# Refining a minibinder against a 3'-5' exoribonuclease

The target is a 3'-5' exoribonuclease from Pseudomonadota.

Target sequence: MINHRPRAPFKPRYFVDTEFTSFDDCQLISVAIVGEDGREFYGERSDFECALCSDFVCETVLPQLGQFPGRAMPFEALRHELRAWLAQVPTKPKPVLCFDYVGDLHLVEHLIGGPLPKGWKTENVYTRLDNQRLAAYFAEHGHEHHALHDARANCRAFI

Starting binder: QDFFDEVIEEFAEEFEEAVESSGFEGMGEAYKAVQKEFERRIEEYFESSGPDDDDEDYDRYNDVMIRFDREMWDIMQAARAAKRQ

Here is the predicted structure of the unmutated complex.
Amino acid sequence: MINHRPRAPFKPRYFVDTEFTSFDDCQLISVAIVGEDGREFYGERSDFECALCSDFVCETVLPQLGQFPGRAMPFEALRHELRAWLAQVPTKPKPVLCFDYVGDLHLVEHLIGGPLPKGWKTENVYTRLDNQRLAAYFAEHGHEHHALHDARANCRAFI
Amino acid sequence: QDFFDEVIEEFAEEFEEAVESSGFEGMGEAYKAVQKEFERRIEEYFESSGPDDDDEDYDRYNDVMIRFDREMWDIMQAARAAKRQ
């Protein structure tokens, strides 16, 4: 790539972040998608198995749930909501779901019960998130390890 | 494609070994470490090839990273299944 880290081409990018119980038994706790066009999705899975949560999740993730009234719901309701939201995103030009951990993609696919809708692309953006911009987001807003804030931070940090 | 297939196989094998030696407590850290080294190897390939169509190279790079990520996920799922036995 020219001059190390060539500028990413313009694409309609939607940044996903998830919180989940543990790497060992990975159940979705919350999911957010933040688009560069200002569209946002956020939902919490209310029926996850709390006993599967690692100590880290119990201390840092769970206390931040419940900030958005009406957004905690059982798995099937959350599935319906995310499917409906994805269907509203324009497919011309093709939207790109951006993740920095492949588990985010697989948790979304499991939640919606199949692959992303036709017309969606995916992108691993791990190496394109600017650490100074991430730090600045959390210095201003806090809430690291909250899916919506993490997705917003990634959207701001993408280069 | 033969080059990318070979590198993916090399790093998938490295990740399998790292998961076996570190167990579940270390699987997340092993994934991040292997992914970072894989990215460095692929980036070096594109740098050594000289300038090309930036958009085409970006798409090729992204496709390779996605293929690698799905391989790593499969390894993690296999490790999870084996532990439950």

All structures and binding effects described here were computed, not measured.

## Binder positions 58 and 28

Round 1 tested Y58N in the binder's helix 3, and predicted affinity decreased sharply. Y58 had rested against target A8, P9, K11, E123 and R128 while hydrogen-bonding to R13 and E123. With asparagine, the binder could not be placed reliably. A small amide probably could not cover that surface and reach both polar partners.

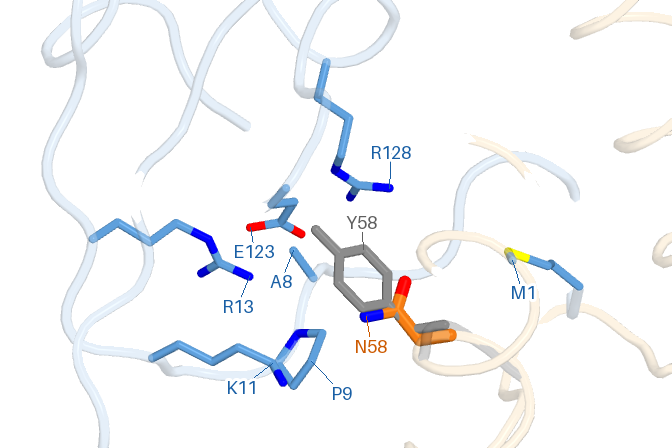
Y58N laid onto the parent's pose near target A8, P9, K11, R13 and E123, with the old side chain in gray, the new one in orange and target residues in blue. Only one of the repeated predictions is pictured each time, with dashes for its possible hydrogen bonds; the description keeps to bonds found in a majority of the models.

Round 2 introduced G28M in helix 2, which was predicted to strengthen binding. Glycine had only grazed target F23, whereas methionine settled against it. A flexible, nonpolar side chain suits an exposed aromatic ring, and methionine also favors a helix more than glycine does. This variant became the parent, the design on which further substitutions were made.

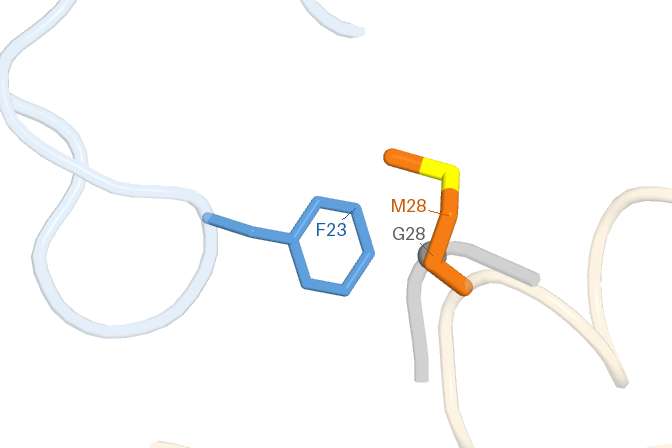
G28M beside target F23.

In round 3, Y58I was predicted to be harmful. Isoleucine touched target P6 in place of tyrosine's broad set of contacts, and binder N62 lost its hydrogen bond to the backbone of target T122. New contacts from binder Y31, K32 and E39 apparently did not compensate, so the parent was kept.

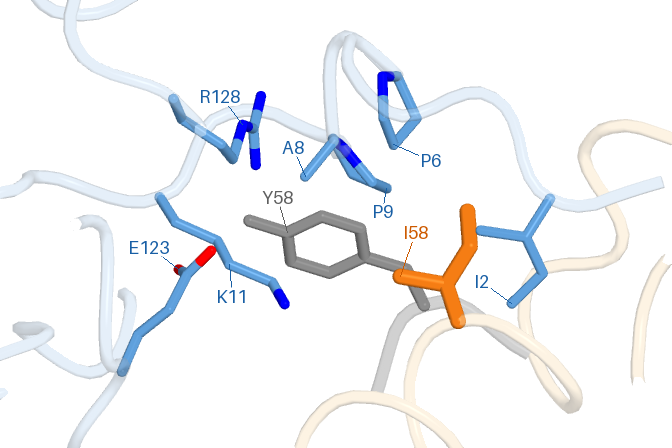
Y58I near target P6, A8, P9, K11 and E123.

Round 4 tried Y58L, a large predicted loss. No dependable binding arrangement emerged. Leucine is hydrophobic but lacks the ring and hydroxyl with which tyrosine had engaged target K11, R13 and E123, suggesting that nonpolar bulk alone was a poor replacement. Y58 stayed.

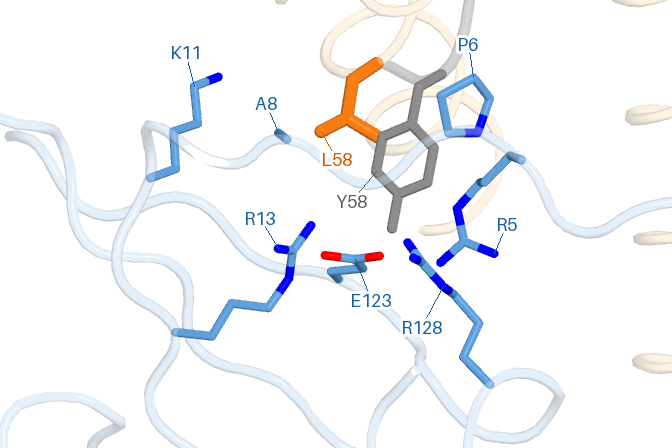
Y58L near target A8, K11, R13 and E123.

## Along helices 3 and 2

Round 5 made R70S in helix 3, which was predicted to weaken binding greatly. Arginine had formed a salt bridge with E109 on a target helix, and without it the model could not settle on a placement for the binder. Serine is short and uncharged, so the missing charge pair was a likely cause. The substitution was dropped.

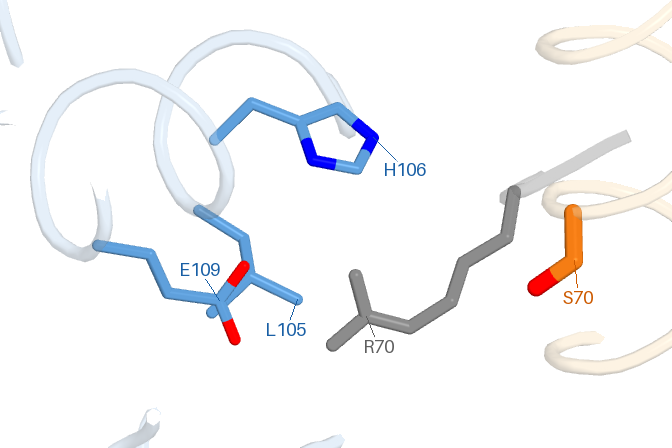
R70S opposite target L105, H106 and E109.

With Y61F, also in helix 3, round 6 gave a predicted gain. Tyrosine had only brushed target R5 and T127, and phenylalanine made no lasting contact. Elsewhere, binder Y31 gained a hydrogen bond to the backbone of target V102, and binder E39 gained one to T127. Removing the hydroxyl may have let the binder seat differently, but both bonds had also appeared in round 3, so they do not fully explain the result. The new parent carried G28M+Y61F.

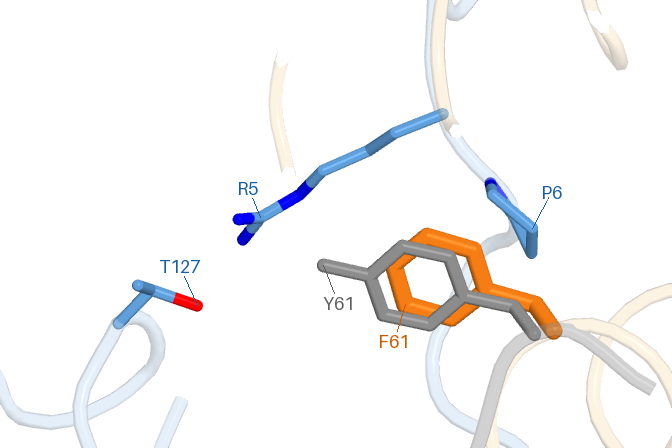
Y61F near target R5, P6 and T127.

In round 7, K32I in helix 2 was expected to yield a weaker binder. Lysine had lain against target Y126, which the shorter, branched isoleucine scarcely reached. Neighboring binder Y31 lost its hold on target V102, and the salt bridge from binder K83 to target D24 disappeared. Reach and shape seemed to matter more here than hydrophobicity, and K32 remained.

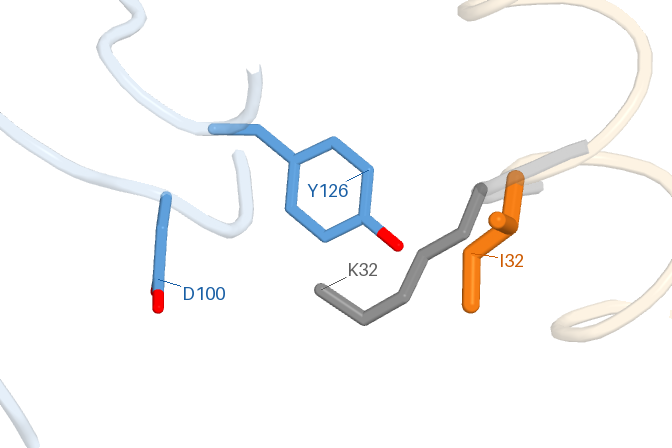
K32I near target D100 and Y126.

Round 8 examined Q77M in helix 3, and predicted affinity decreased. Neither side chain touched the target consistently. Even so, binder Y31 lost its contact with target Y101 and its hydrogen bond to V102, while binder K83 lost its salt bridge to D24. The effect seemed indirect, and the contacts did not reveal how it arose. The parent was unchanged.

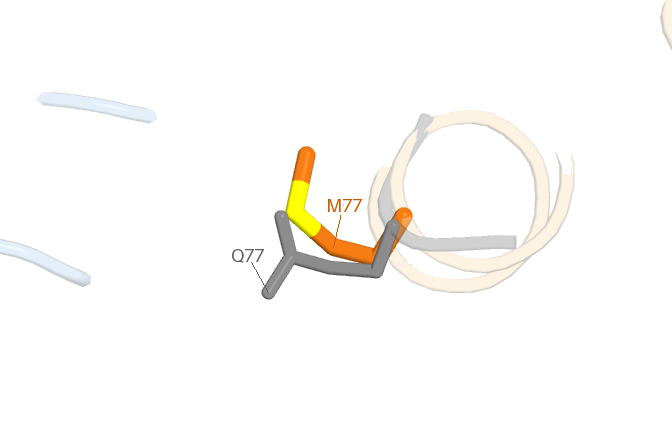
Q77M, with no target residue close enough to be drawn.

Round 9 returned to Y58I, now alongside F61, and it was predicted to be harmless but no improvement. Isoleucine kept only a faint contact with target K11, giving up the hydrogen bonds to R13 and E123. The bonds from binder N62 to target T122 and binder R84 to target D25 also vanished. These losses do not explain the neutral outcome, but the contrast with round 3 suggested that the cost of replacing Y58 depended on the surrounding sequence. Tyrosine was retained.

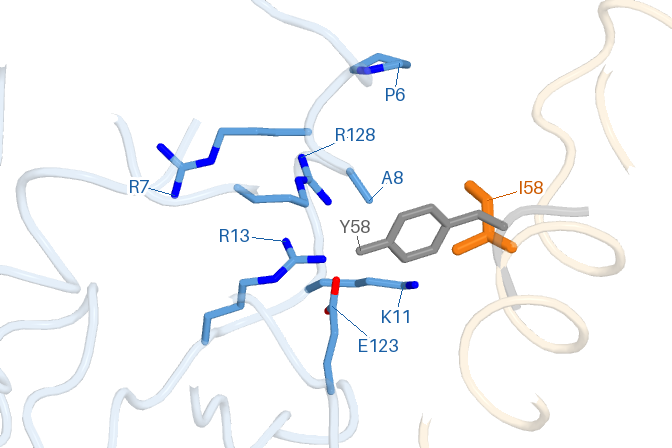
Y58I in the F61 background, near target R7, A8, K11, R13 and E123.

## Facing target Y101, N124 and Y126

Round 10 tested Y31F in helix 2, which was predicted to weaken binding. Y31 had nestled against target Y101 and V102, hydrogen-bonding to the V102 backbone and to N124. Phenylalanine held none of these contacts, and additions at binder positions 58, 61 and 62 did not make up the difference. Because only the hydroxyl was removed, that group probably anchored the ring. The variant was set aside.

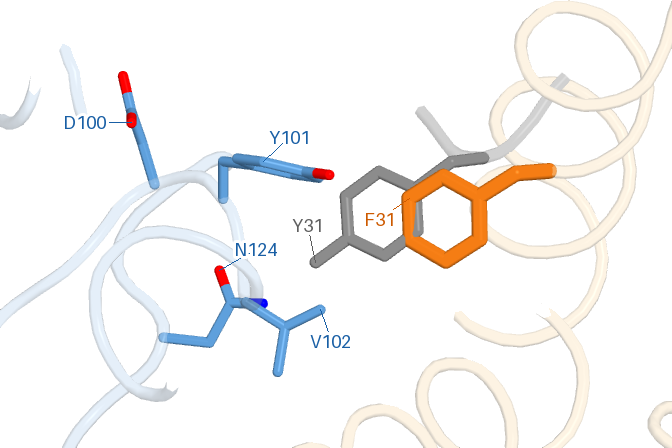
Y31F near target D100, Y101, V102 and N124.

In round 11, Y31R was predicted to be very harmful. Arginine merely skimmed target D100 and Y101, although binder R80 picked up a contact with target F23. Arginine can donate hydrogen bonds, but its flexible, charged side chain did not reproduce tyrosine's. The site appeared to favor a ring and a hydroxyl together, and Y31 stayed.

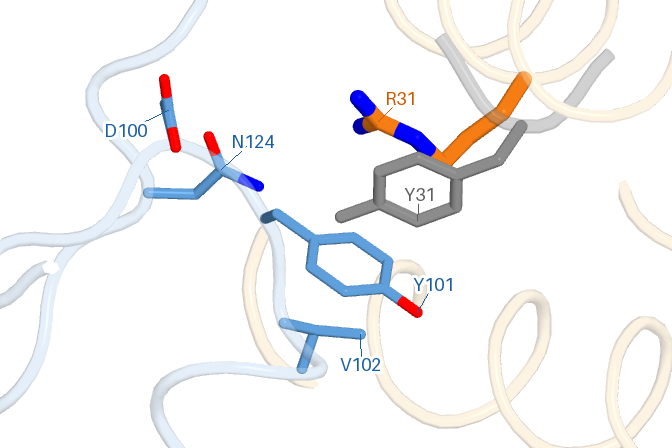
Y31R near target D100, Y101, V102 and N124.

Round 12 introduced K32H, and predicted affinity increased. Histidine kept lysine's contact with target Y126, and binder K36, one helical turn away, now leaned against that residue too. A flat ring may suit Y126 better than either flexible lysine or branched isoleucine. The parent became G28M+K32H+Y61F.

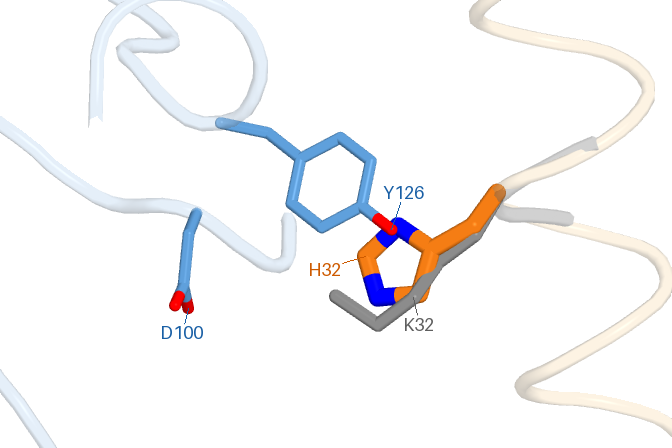
K32H near target D100 and Y126.

Round 13 placed D69W in helix 3, which was expected to give a far weaker binder. Aspartate had sat against target V102 and hydrogen-bonded to N124. With tryptophan, the binder's position became uncertain. The large ring probably crowded a spot suited to a small polar group, besides removing its hydrogen bond. D69 was kept.

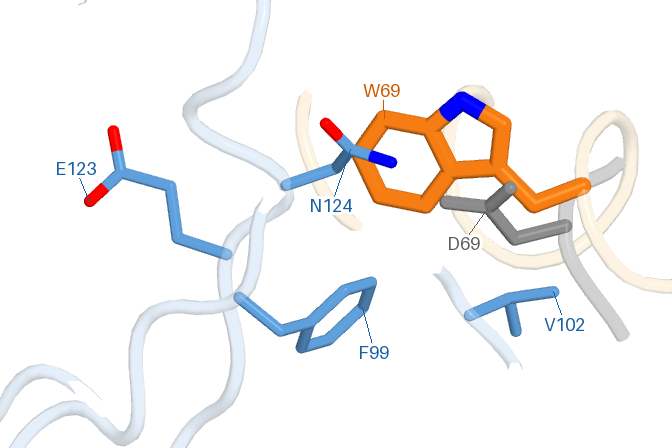
D69W near target F99, V102, E123 and N124.

## Helix 2 around target R5, Y126 and T127

In round 14, E39P left predicted affinity about unchanged. Glutamate had formed a salt bridge with target R5 and a hydrogen bond with T127, whereas proline only just met T127. Binder E43 also lost its bridge to R5, and binder Y31 and K36 lost contacts. In exchange, binder Q35 engaged target N124 and the D100 backbone, and binder D55 paired with target K11. These gains may have offset the losses, even though proline usually strains a helix. The substitution was not carried forward.

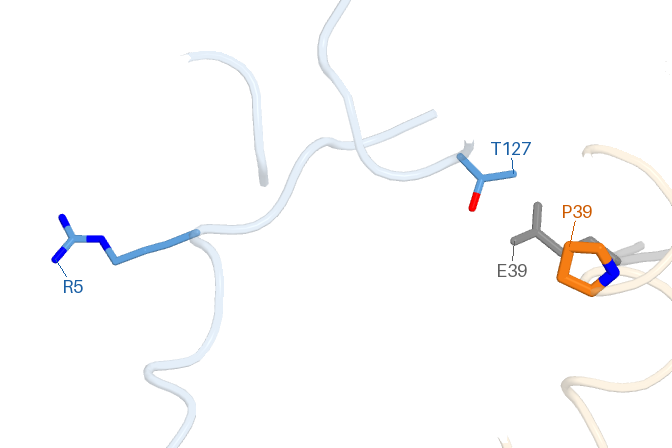
E39P near target R5 and T127.

Round 15 tried R40W in helix 2, which was predicted to be neutral. Neither residue made a persistent contact with the target, so the large ring apparently had little to engage. A new salt bridge from binder D59 to target K121 brought no clear benefit, and the parent stood.

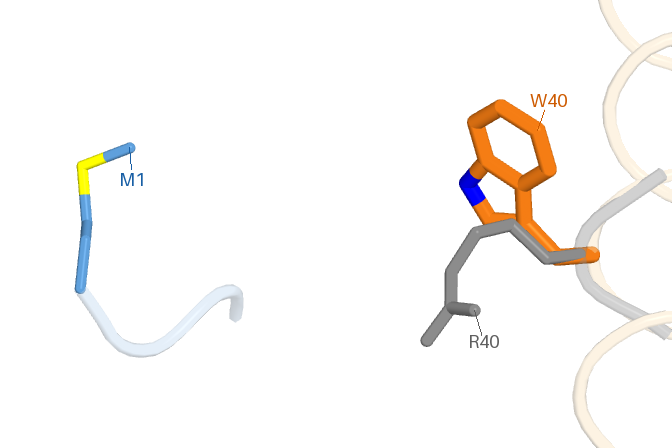
R40W near target M1.

Round 16 made H32Y, with essentially no change in predicted affinity. Tyrosine preserved the contact with target Y126 and added a hydrogen bond to the D100 backbone. However, binder K36 let go of Y126, and binder M76 of target Y101. The trade appeared even, consistent with either ring suiting this position, and H32 was retained.

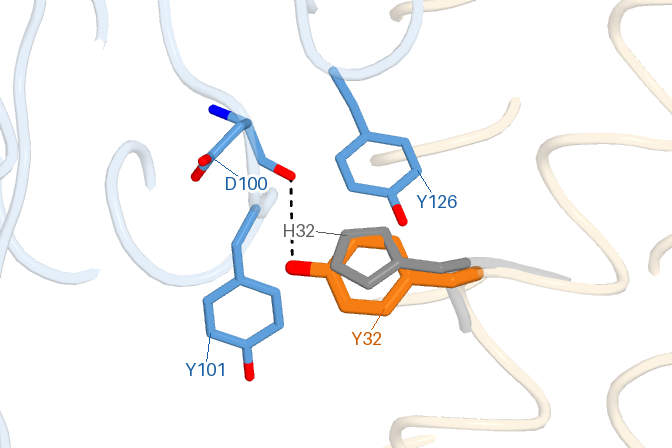
H32Y near target D100, Y101 and Y126.

## The interface as a whole

The best design carried G28M+K32H+Y61F. It was expected to be a much stronger binder than the starting design, and its interface was modelled with confidence.

Final binder: QDFFDEVIEEFAEEFEEAVESSGFEGMMEAYHAVQKEFERRIEEYFESSGPDDDDEDYDRFNDVMIRFDREMWDIMQAARAAKRQ

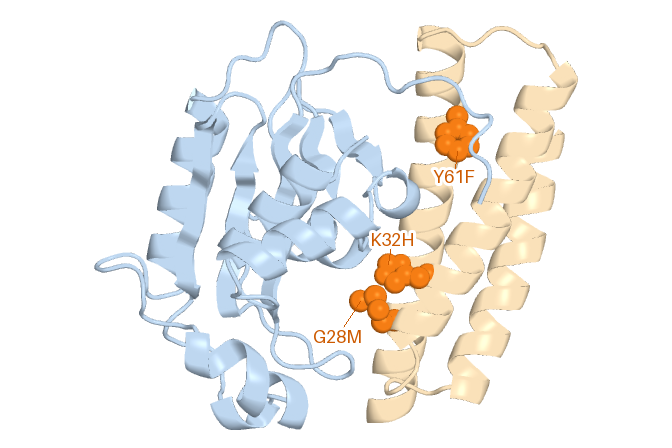
The final complex, with the target in pale blue, the binder in pale orange and the side chains changed by G28M+K32H+Y61F as orange spheres.

On the binder's helix 2, the predictions favor methionine over glycine at 28, against target F23 and Y101. They also favor tyrosine at 31, bonded to target V102 and N124, and histidine or tyrosine at 32, against target Y126.

On helix 3, they favor tyrosine at 58 to reach target R13 and E123, a small polar residue such as aspartate at 69 for target N124, and a long, positive side chain at 70 for target E109. Phenylalanine is preferred to tyrosine at 61, although it makes no steady contact. Binder I66 and W73 cover the patch around target F99, V102 and H106, while binder D59 and R84 pair with target K11 and D25, but these four were never varied.

The predictions argue against removing the hydroxyl or ring at 31, placing isoleucine at 32, adding tryptophan's bulk at 69, shortening 70 to serine or putting methionine at 77. At 58, they disfavor asparagine and leucine, and isoleucine was at best neutral. Positions 39 and 40 each tolerated a drastic substitution, with no predicted gain.